# Mutational analysis of a minibinder against pyroglutamyl-peptidase I

The target is pyroglutamyl-peptidase I from Fimbriimonas ginsengisoli, an enzyme that removes N-terminal pyroglutamate from peptides.

Target sequence: MKENPSAILAEGTGRPFRILEVAFEAVDEFLASLDPASFDRLVLMGVATGRTQITPELFARNQIGHTRDVRGNDRFGPIDPAAPLLLEGTLWIESSMVELFPNPDLKISLDAGSYLCNYSYFRALQRFPQKQIGFLHVPQPAKIPLERQQKLVSSLIEHVESR

Starting binder, 76 residues: MKFKIKILIKILKKKYNVDIDEDFDDYEEYDLYDGDKLEIEKKGDNYKIKYDGVSIYFDKNGNAIAVESEKDDLDQ

Structure prediction before any mutation:
């Protein structure tokens, strides 16, 4: 499939959403444009082509790997050398998450990777330490059909909003 | 960081109906169904947690001091 499933899922929640270019500067510009008075929660989503489940990320890593962004920029190394090795996600908390399990389509992840998904998560957590920020990695539609993914993503968002 | 790991532990307890010690004192290893495995190891005053190919090392205060991932050379 040539679809961008994370963008489709974001639009399908009925909440305000943005689709970001896979570029470090695009992430930086988006986060700089957000007015903290305008939101309480931010959910970031990206596709994880190798996963078979929807995976809430507990941590963002202070690391960029060797892959250049779509603009050709290479930022290999720590995202911020003065920051901790990990930042804790602030949306996926015990009171929200434990009730959702077990679910065959959900799995907790400890590694958001070292590319733009992780970068956006880390930078968002840094910039908005007082907001509820989470990341969802979602699989390809071949692993879980988009309709089933949409129901789960939407119900997860509704669940965290109710808490 | 201990609070976040407790979320994982509680979810694994529910998934596999097993008693995982949240207040581990030494080395504990839990071979879970479906090939999942949770390893918790005390290394002096530090702790190591391994799950799903990711190892995180914590100091006694719960701060991450090292991260090792089997996927470090792979980009998403």
């Amino acid at each position: 499939m040539k679809e961008n499933p994370s963008a489709i899922l974001a639009e399908g929640t009925g909440r305000p959403f943005r689709i970001l270019e896979v570029a470090f500067e695009a992430v930086d510009e988006f986060l700089a444009s957000l007015d903290p008075a305008s939101f309480d929660r931010l959910v970031l989503m990206g596709v994880a082509t190798g996963r078979t489940q929807i995976t809430p990320e507990l941590f963002a890593r202070n690391q960029i790997g060797h892959t250049r962004d779509v603009r050709g920029n290479d930022r290999f190394g720590p995202i911020d050398p003065a920051a901790p090795l990990l930042l804790e996600g602030t949306l996926w908390i015990e009171s929200s998450m434990v009730e959702l399990f077990p679910n065959p389509d959900l799995k907790i992840s400890l590694d958001a990777g070292s590319y733009l998904c992780n970068y956006s998560y880390f930078r968002a957590l840094q910039r908005f330490p007082q907001k509820q920020i989470g990341f969802l990695h979602v699989p390809q539609p071949a692993k879980i059909p988009l309709e089933r993914q949409q129901k789960l993503v939407s119900s997860l968002i509704e669940h965290v909003e109710s808490r | 960081m201990k609070f976040k790991i407790k979320i994982l532990i509680k979810i694994l307890k529910k998934k596999y109906n097993v008693d995982i010690d949240e207040d581990f004192d030494d080395y504990e290893e839990y071979d879970l169904y479906d090939g999942d495995k949770l390893e918790i190891e005390k290394k002096g005053d530090n702790y190591k947690i391994k799950y799903d190919g990711v190892s995180i090392y914590f100091d006694k205060n719960g701060n991450a001091i090292a991260v090792e991932s089997e996927k470090d050379d792979l980009d998403q």

The site combines hydrophobic target residues, including L58, F59, L86, V98, I108 and L110, with charged ones such as R61, K107 and D111. All structures and effects reported here come from computation, not experiment. Each step mutates the best binder so far, called the reference. Mutated residues belong to the binder, and the partners they touch belong to the target.

## Step 1

The mutations are F3->Q, I5->E and V54->L. F3 has no steady contact, helical I5 packs against target F59, and strand residue V54 against L110 and D111. With these changes, the binder is predicted to bind far less avidly. No reliable pose emerges. A charge beside F59 may be costly, but the three effects cannot be separated.

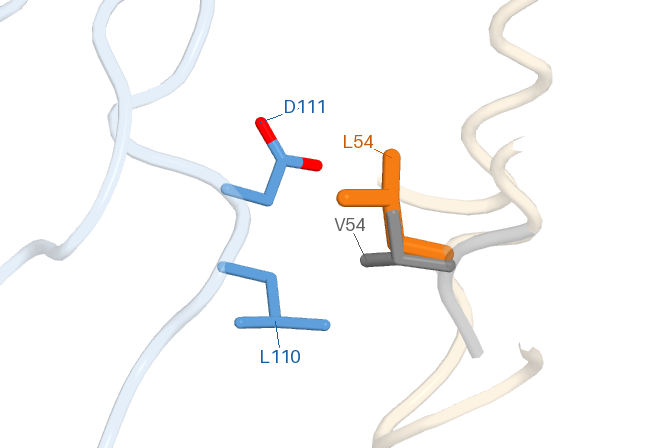
V54->L beside target L110 and D111, with the old side chain gray, the new one orange and target residues blue. Each close-up shows one of several predicted models, with close polar atoms joined by dashes; the description keeps to bonds found in a majority of the models.

## Step 2

This step combines K4->M, L8->K and S69->L. Loop residue K4 touches target L58, F59, E88 and G89, helical L8 contacts I108 and L110, and strand residue S69 hydrogen-bonds to D111. The variant is expected to show weaker binding than the reference. Its placement is uncertain, though a charge facing hydrophobic residues and the missing hydroxyl are plausible liabilities.

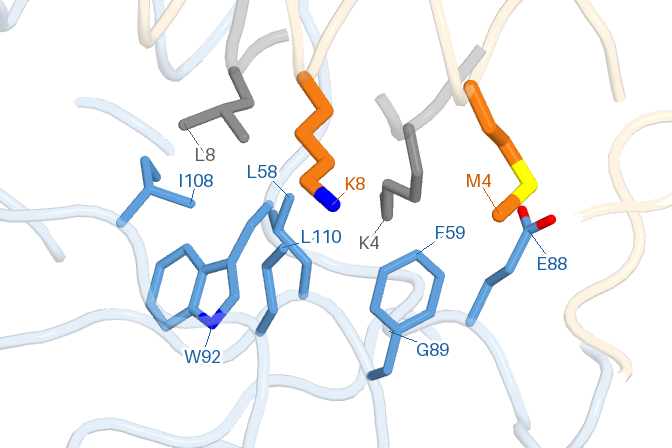
K4->M and L8->K, laid onto the earlier pose, near target F59, E88, I108 and L110.

## Step 3

A64->E alters a loop residue resting on target L86, and K71->N removes a positive charge near R51. After these mutations, predicted affinity decreases. E64 still touches L86 but lies near the like charge of E88, while N71 only grazes D111. The new repulsion may outweigh the one relieved.

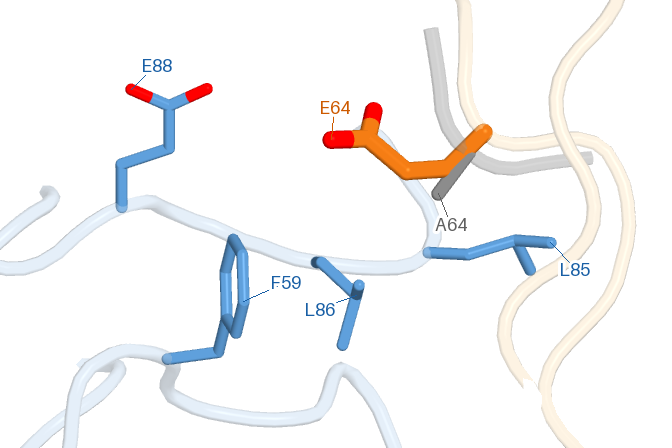
A64->E near target F59, L86 and E88.

## Step 4

M1->Y, D36->E and V54->F come together. M1 has no steady partner, D36 forms a salt bridge with target K107, and V54 contacts L110 and D111. With this set, the modelled binder holds the target less avidly. E36 keeps the bridge, Y1 makes a backbone hydrogen bond to E88, and F54 additionally reaches R61. The pose shifts, perhaps to accommodate the ring.

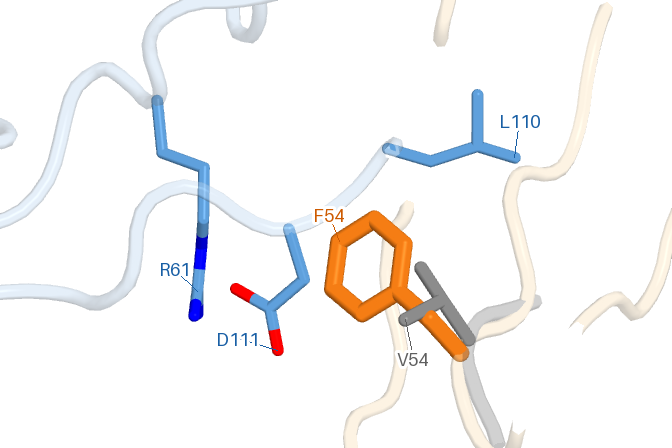
V54->F with target R61, L110 and D111.

## Step 5

The mutations are K14->V, L74->Y and Q76->A. Helical K14 lies against target V98 and P102. In the tail, L74 has no steady contact and Q76 brushes Y115, C117 and H137. The variant is predicted to bind more weakly. V14 loses its partners, the tail makes only glancing contacts, and the pose shifts. Valine may be too short here.

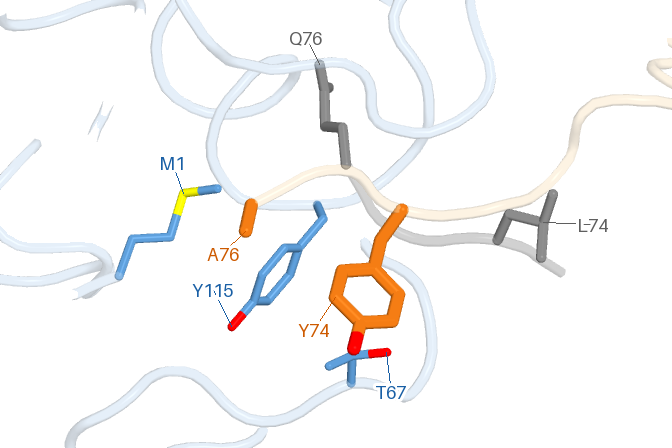
Q76->A and L74->Y near target T67 and Y115, with the old binder laid onto the new pose.

## Step 6

K15->A and N17->K affect the helix end and following loop. K15 just reaches target P102, and N17 has no steady partner. With this pair, computed affinity increases, and the variant becomes the reference. A15 packs against F101, and K17 brushes F101 and P102. In the shifted pose, binder I11 gains L58 and I93 while leaving F101, and binder L12 gains I108. The small alanine may let the helix settle closer.

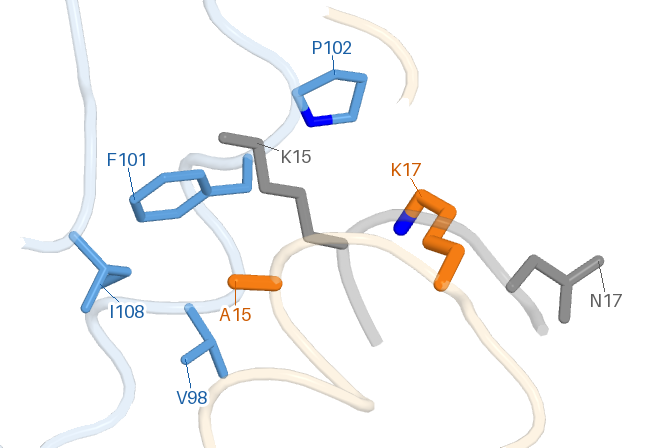
K15->A and N17->K near target F101 and P102, with the old binder laid onto the new pose.

## Step 7

This step makes M1->K, K4->N and A15->W. M1 and K4 now graze target E88, and A15 contacts F101. With these mutations, the binder is expected to bind less avidly. K1 forms a backbone hydrogen bond with E88, N4 loses contact, and W15 spreads across L58, W92, M97 and their neighbors. Binder Y16 loses its bond to the I108 backbone, suggesting that the bulk disturbs nearby interactions.

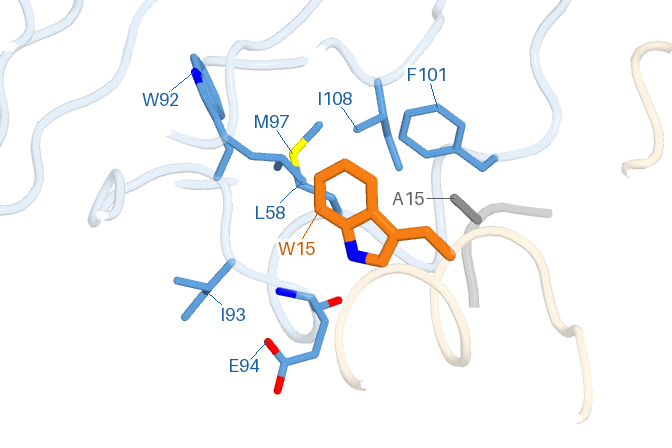
A15->W among target L58, W92, M97, F101 and I108.

## Step 8

K2->P and K71->R alter two loops. K2 has no steady partner, while K71 hydrogen-bonds to target S109 and lies near R51. The variant shows stronger predicted binding and becomes the reference. P2 makes no steady contact, and R71 only skims D111. The contacts do not explain the gain, although proline may stiffen the terminus.

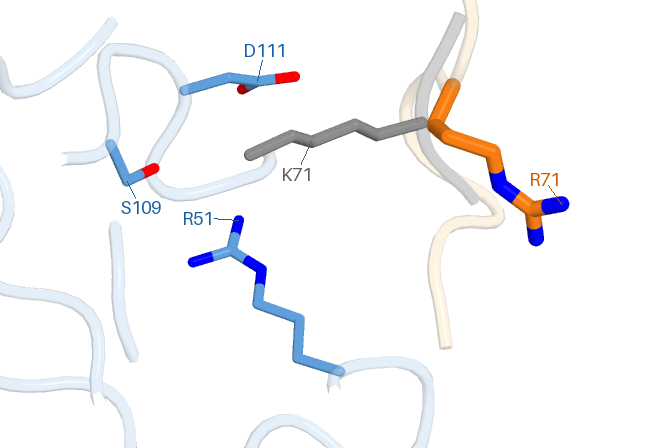
K71->R near target R51, S109 and D111.

## Step 9

The mutations are M1->S, I11->N and K14->G. M1 has no steady contact, I11 packs against target L58 and I93, and K14 against V98. Following these changes, modelled affinity falls. S1 grazes E88, N11 contacts L58 and M97, and G14 makes only faint contacts. Glycine removes packing and tends to destabilize helices, which may account for the loss.

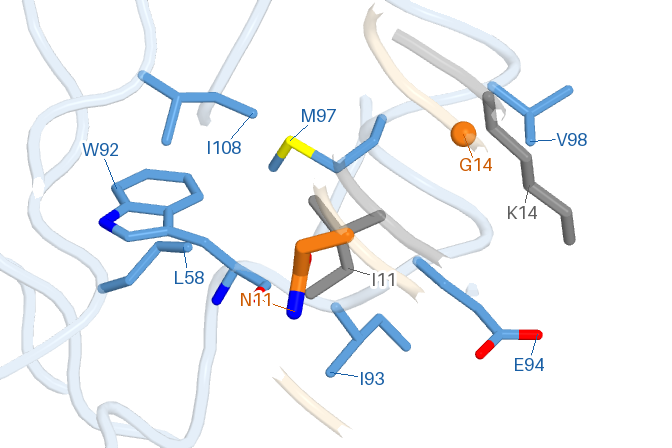
I11->N and K14->G near target L58, I93, M97 and V98.

## Step 10

Y33->N replaces a loop residue lying on target P102, and S69->R replaces a hydrogen-bond partner of D111. With both, the binder is predicted to bind less avidly. N33 hardly reaches P102. R69 forms a salt bridge with D111 but approaches R61, and binder V54 loses L110. Repulsion and reduced packing may offset the bridge.

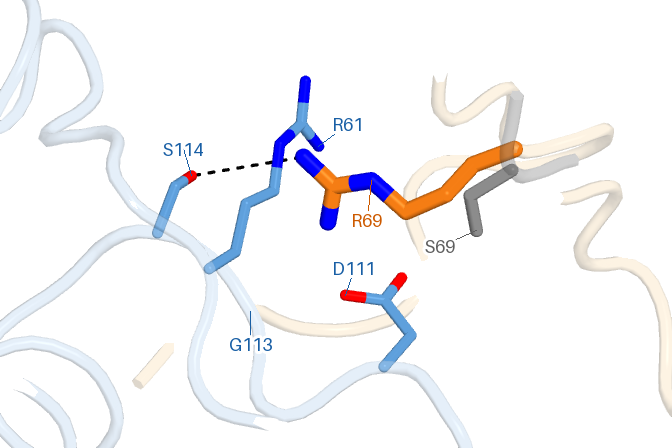
S69->R near target R61 and D111.

## Step 11

M1->S, F3->L and V67->Y come together. Neither M1 nor F3 has a steady partner, and strand residue V67 contacts target L85 and L86. The variant is expected to bind more strongly and becomes the reference. Y67 keeps both contacts, adds R61, and hydrogen-bonds to D111 and the L110 backbone. Since S1 and L3 make little or no contact, tyrosine is the likeliest contributor, its ring and hydroxyl suiting this mixed surface.

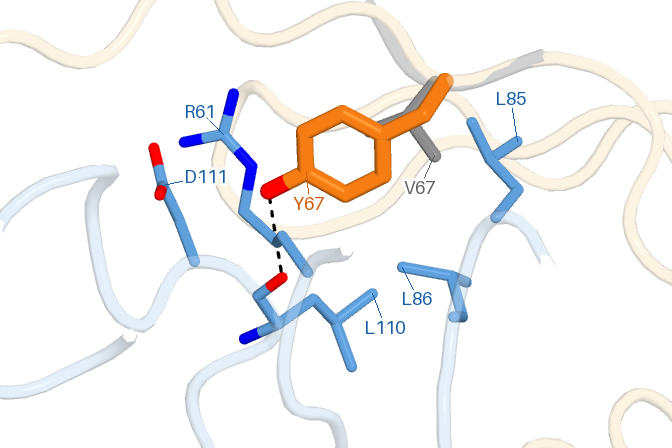
V67->Y with target R61, L85, L86, L110 and D111.

## Step 12

The mutations are L12->I, Y51->N and Y67->E. L12 contacts target I108, and strand residue Y51 covers K107, I108 and L110 while hydrogen-bonding to the I108 backbone. Y67 holds the contacts just described. After these mutations, predicted affinity drops sharply. No dependable pose is found, plausibly because two aromatic anchors disappear together.

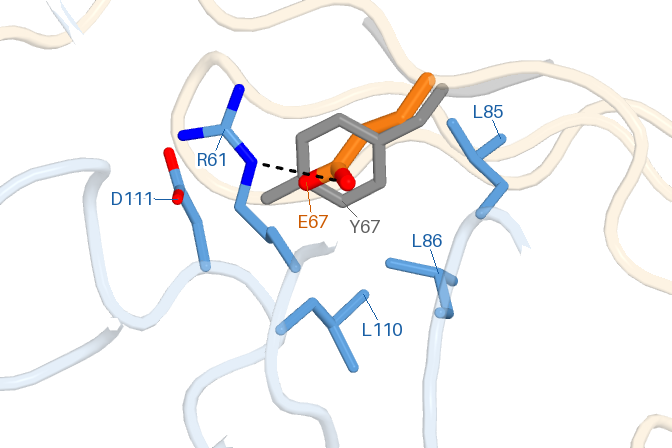
Y67->E near target R61, L86, L110 and D111.

## Step 13

This step pairs S1->K with I11->Y. S1 grazes target E88, and I11 packs among L58, I93, V98 and I108. With these changes, the modelled binder binds less avidly. K1 gains a salt bridge with E88, Y11 adds W92 and M97, and the binder's N-terminus rearranges. The added contacts do not explain the decline, though tyrosine may crowd the helix.

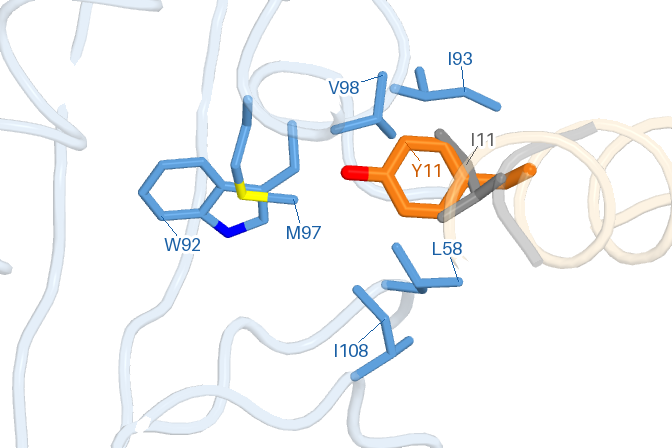
I11->Y among target L58, W92, I93, M97, V98 and I108.

## Step 14

I56->L changes a strand residue touching target F59 and L86, and R71->L removes a charge near R51. The variant is predicted to show weaker binding than the reference. L56 retains only F59, and L71 skims D111. Isoleucine's branching may suit the strand and its contact with L86 better.

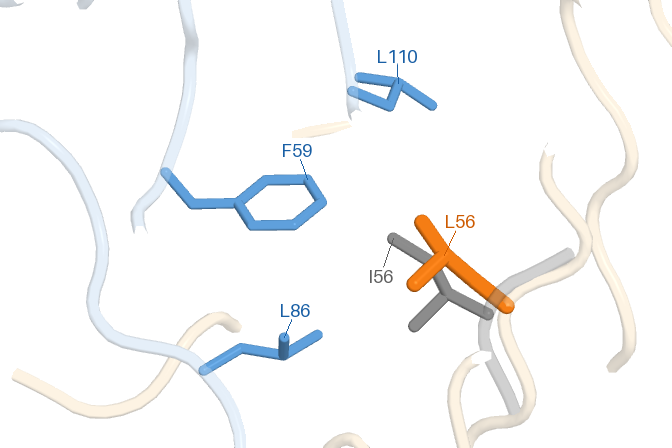
I56->L near target F59, L86 and L110.

## Step 15

The mutations are A15->P and Y51->D. A15 rests on target F101, and Y51 contacts K107, I108 and L110. With this pair, computed affinity decreases greatly. The binder cannot be placed reliably. Proline may distort the helix, and aspartate would bring charge to a largely hydrophobic patch.

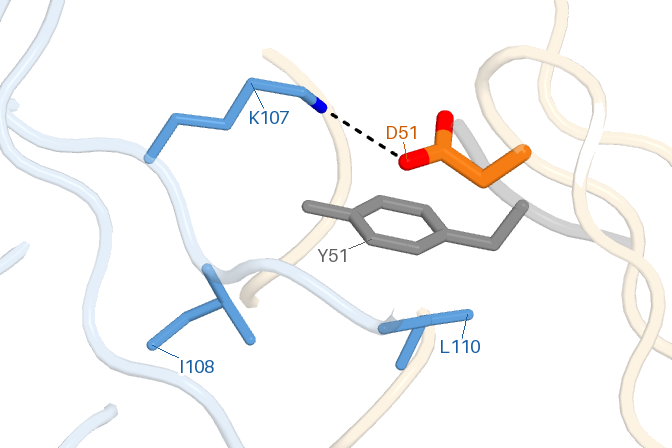
Y51->D near target K107, I108 and L110.

## Step 16

L8->F and I56->F enlarge two hydrophobic residues. L8 contacts target F59 and L110, and I56 contacts F59 and L86. With both rings, the binder is expected to bind less avidly. F56 keeps its partners, but F8 loses L110. The space around F59 may suit aliphatic side chains better.

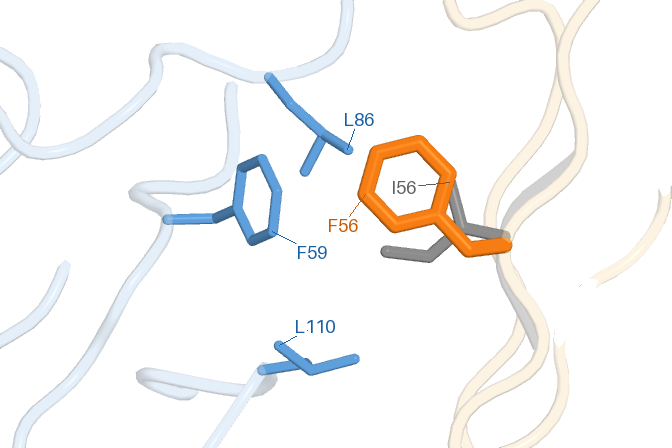
I56->F near target F59, L86 and L110.

## Step 17

K10->R and I11->N alter adjacent helix positions. K10 brushes target I93, and I11 contacts L58, I93, V98 and I108. The variant shows stronger predicted binding and becomes the reference. R10 lies against E94, while N11 touches L58 and M97 and hydrogen-bonds to the E94 backbone. Binder residues 1 to 3 engage E88, P84 and F59 as binder K4 withdraws. Because I11->N also appears in step 9, any benefit seems to depend on neighbors such as binder R10 and K14.

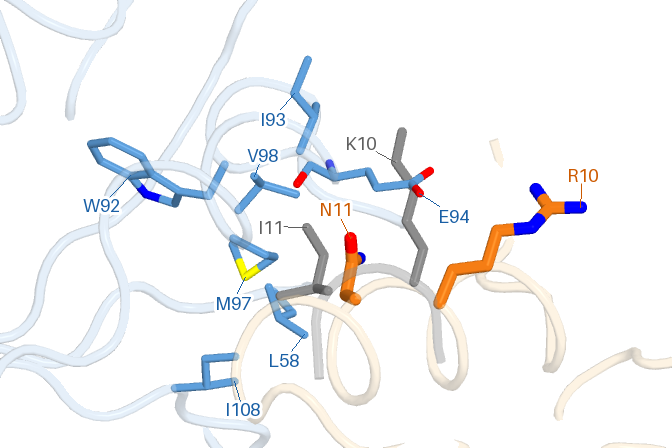
I11->N and K10->R near target L58, E94 and M97.

## Step 18

The mutations are N11->A and D73->L. N11 holds the contacts just described, and loop residue D73 makes a backbone hydrogen bond with target G50 and a salt bridge with R51. After these changes, predicted affinity declines. A11 only brushes L58 and I93, and L73 disengages. Binder R10 and K14 gain salt bridges with E94, apparently too little to compensate.

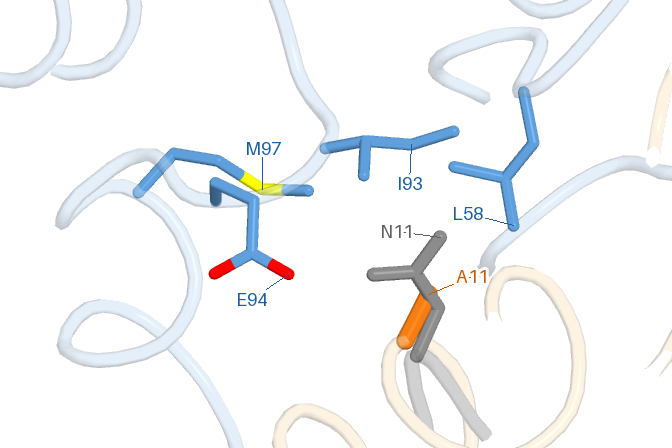
N11->A near target L58, I93, E94 and M97.

## Step 19

P2->K and Y51->F come together. P2 contacts target P84, and Y51 packs against I108 and L110 while bonding to the I108 backbone. With these mutations, the binder is predicted to bind far less avidly. F51 keeps the packing but loses the hydrogen bond. K2 forms a salt bridge with E94, and the N-terminal backbone bonds to L86 and E88 disappear. Either loss could be responsible.

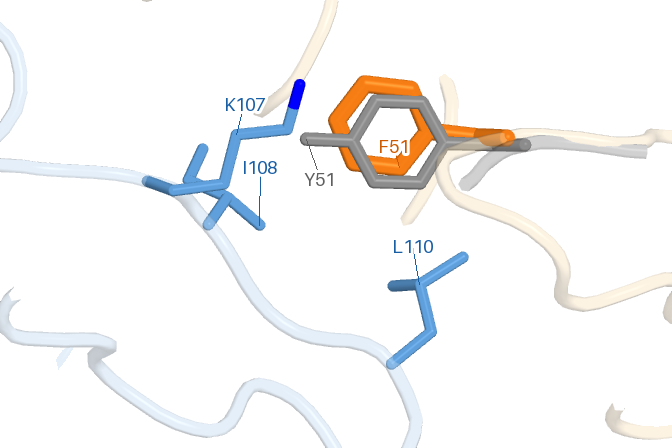
Y51->F near target K107, I108 and L110.

## Final design

The best design comes from step 17, and its predicted binding is far stronger than that of the starting binder, with a confidently modelled interface. It carries M1->S, K2->P, F3->L, K10->R, I11->N, K15->A, N17->K, V67->Y and K71->R.

Final sequence: SPLKIKILIRNLKKAYKVDIDEDFDDYEEYDLYDGDKLEIEKKGDNYKIKYDGVSIYFDKNGNAIAYESERDDLDQ

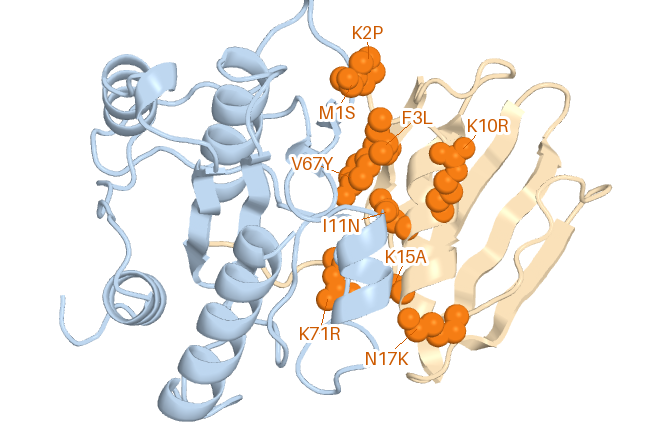
The final complex, with the target pale blue, the binder pale orange and side chains that differ from the start as orange spheres.

## What the predictions favor

Because mutations come in groups, individual preferences remain inferences. The predictions favor two binder tyrosines that both pack and hydrogen-bond: Y51 at target I108 and L110, and Y67 at target R61, L86, L110 and D111. Aliphatic binder residues L8, L12, V54 and I56 cover the hydrophobic surface formed by target F59, L86, I108 and L110.

On the binder helix, the favored pattern is a small A15 against target F101, long basic R10 and K14 near target E94, and, in that setting, N11 bonding to the E94 backbone. At the edges, binder S69 pairs with target D111, binder D36 with target K107, and binder D73 with target R51. The binder's N-terminal backbone bonds to target L86 and E88.

The predictions disfavor replacing either tyrosine, adding bulky rings at binder positions 8, 11, 15, 54 or 56, and placing glycine or proline in the helix. They also caution against charges facing the hydrophobic surface, an acid near target E88 at binder position 64, and a base near target R61 at binder position 69.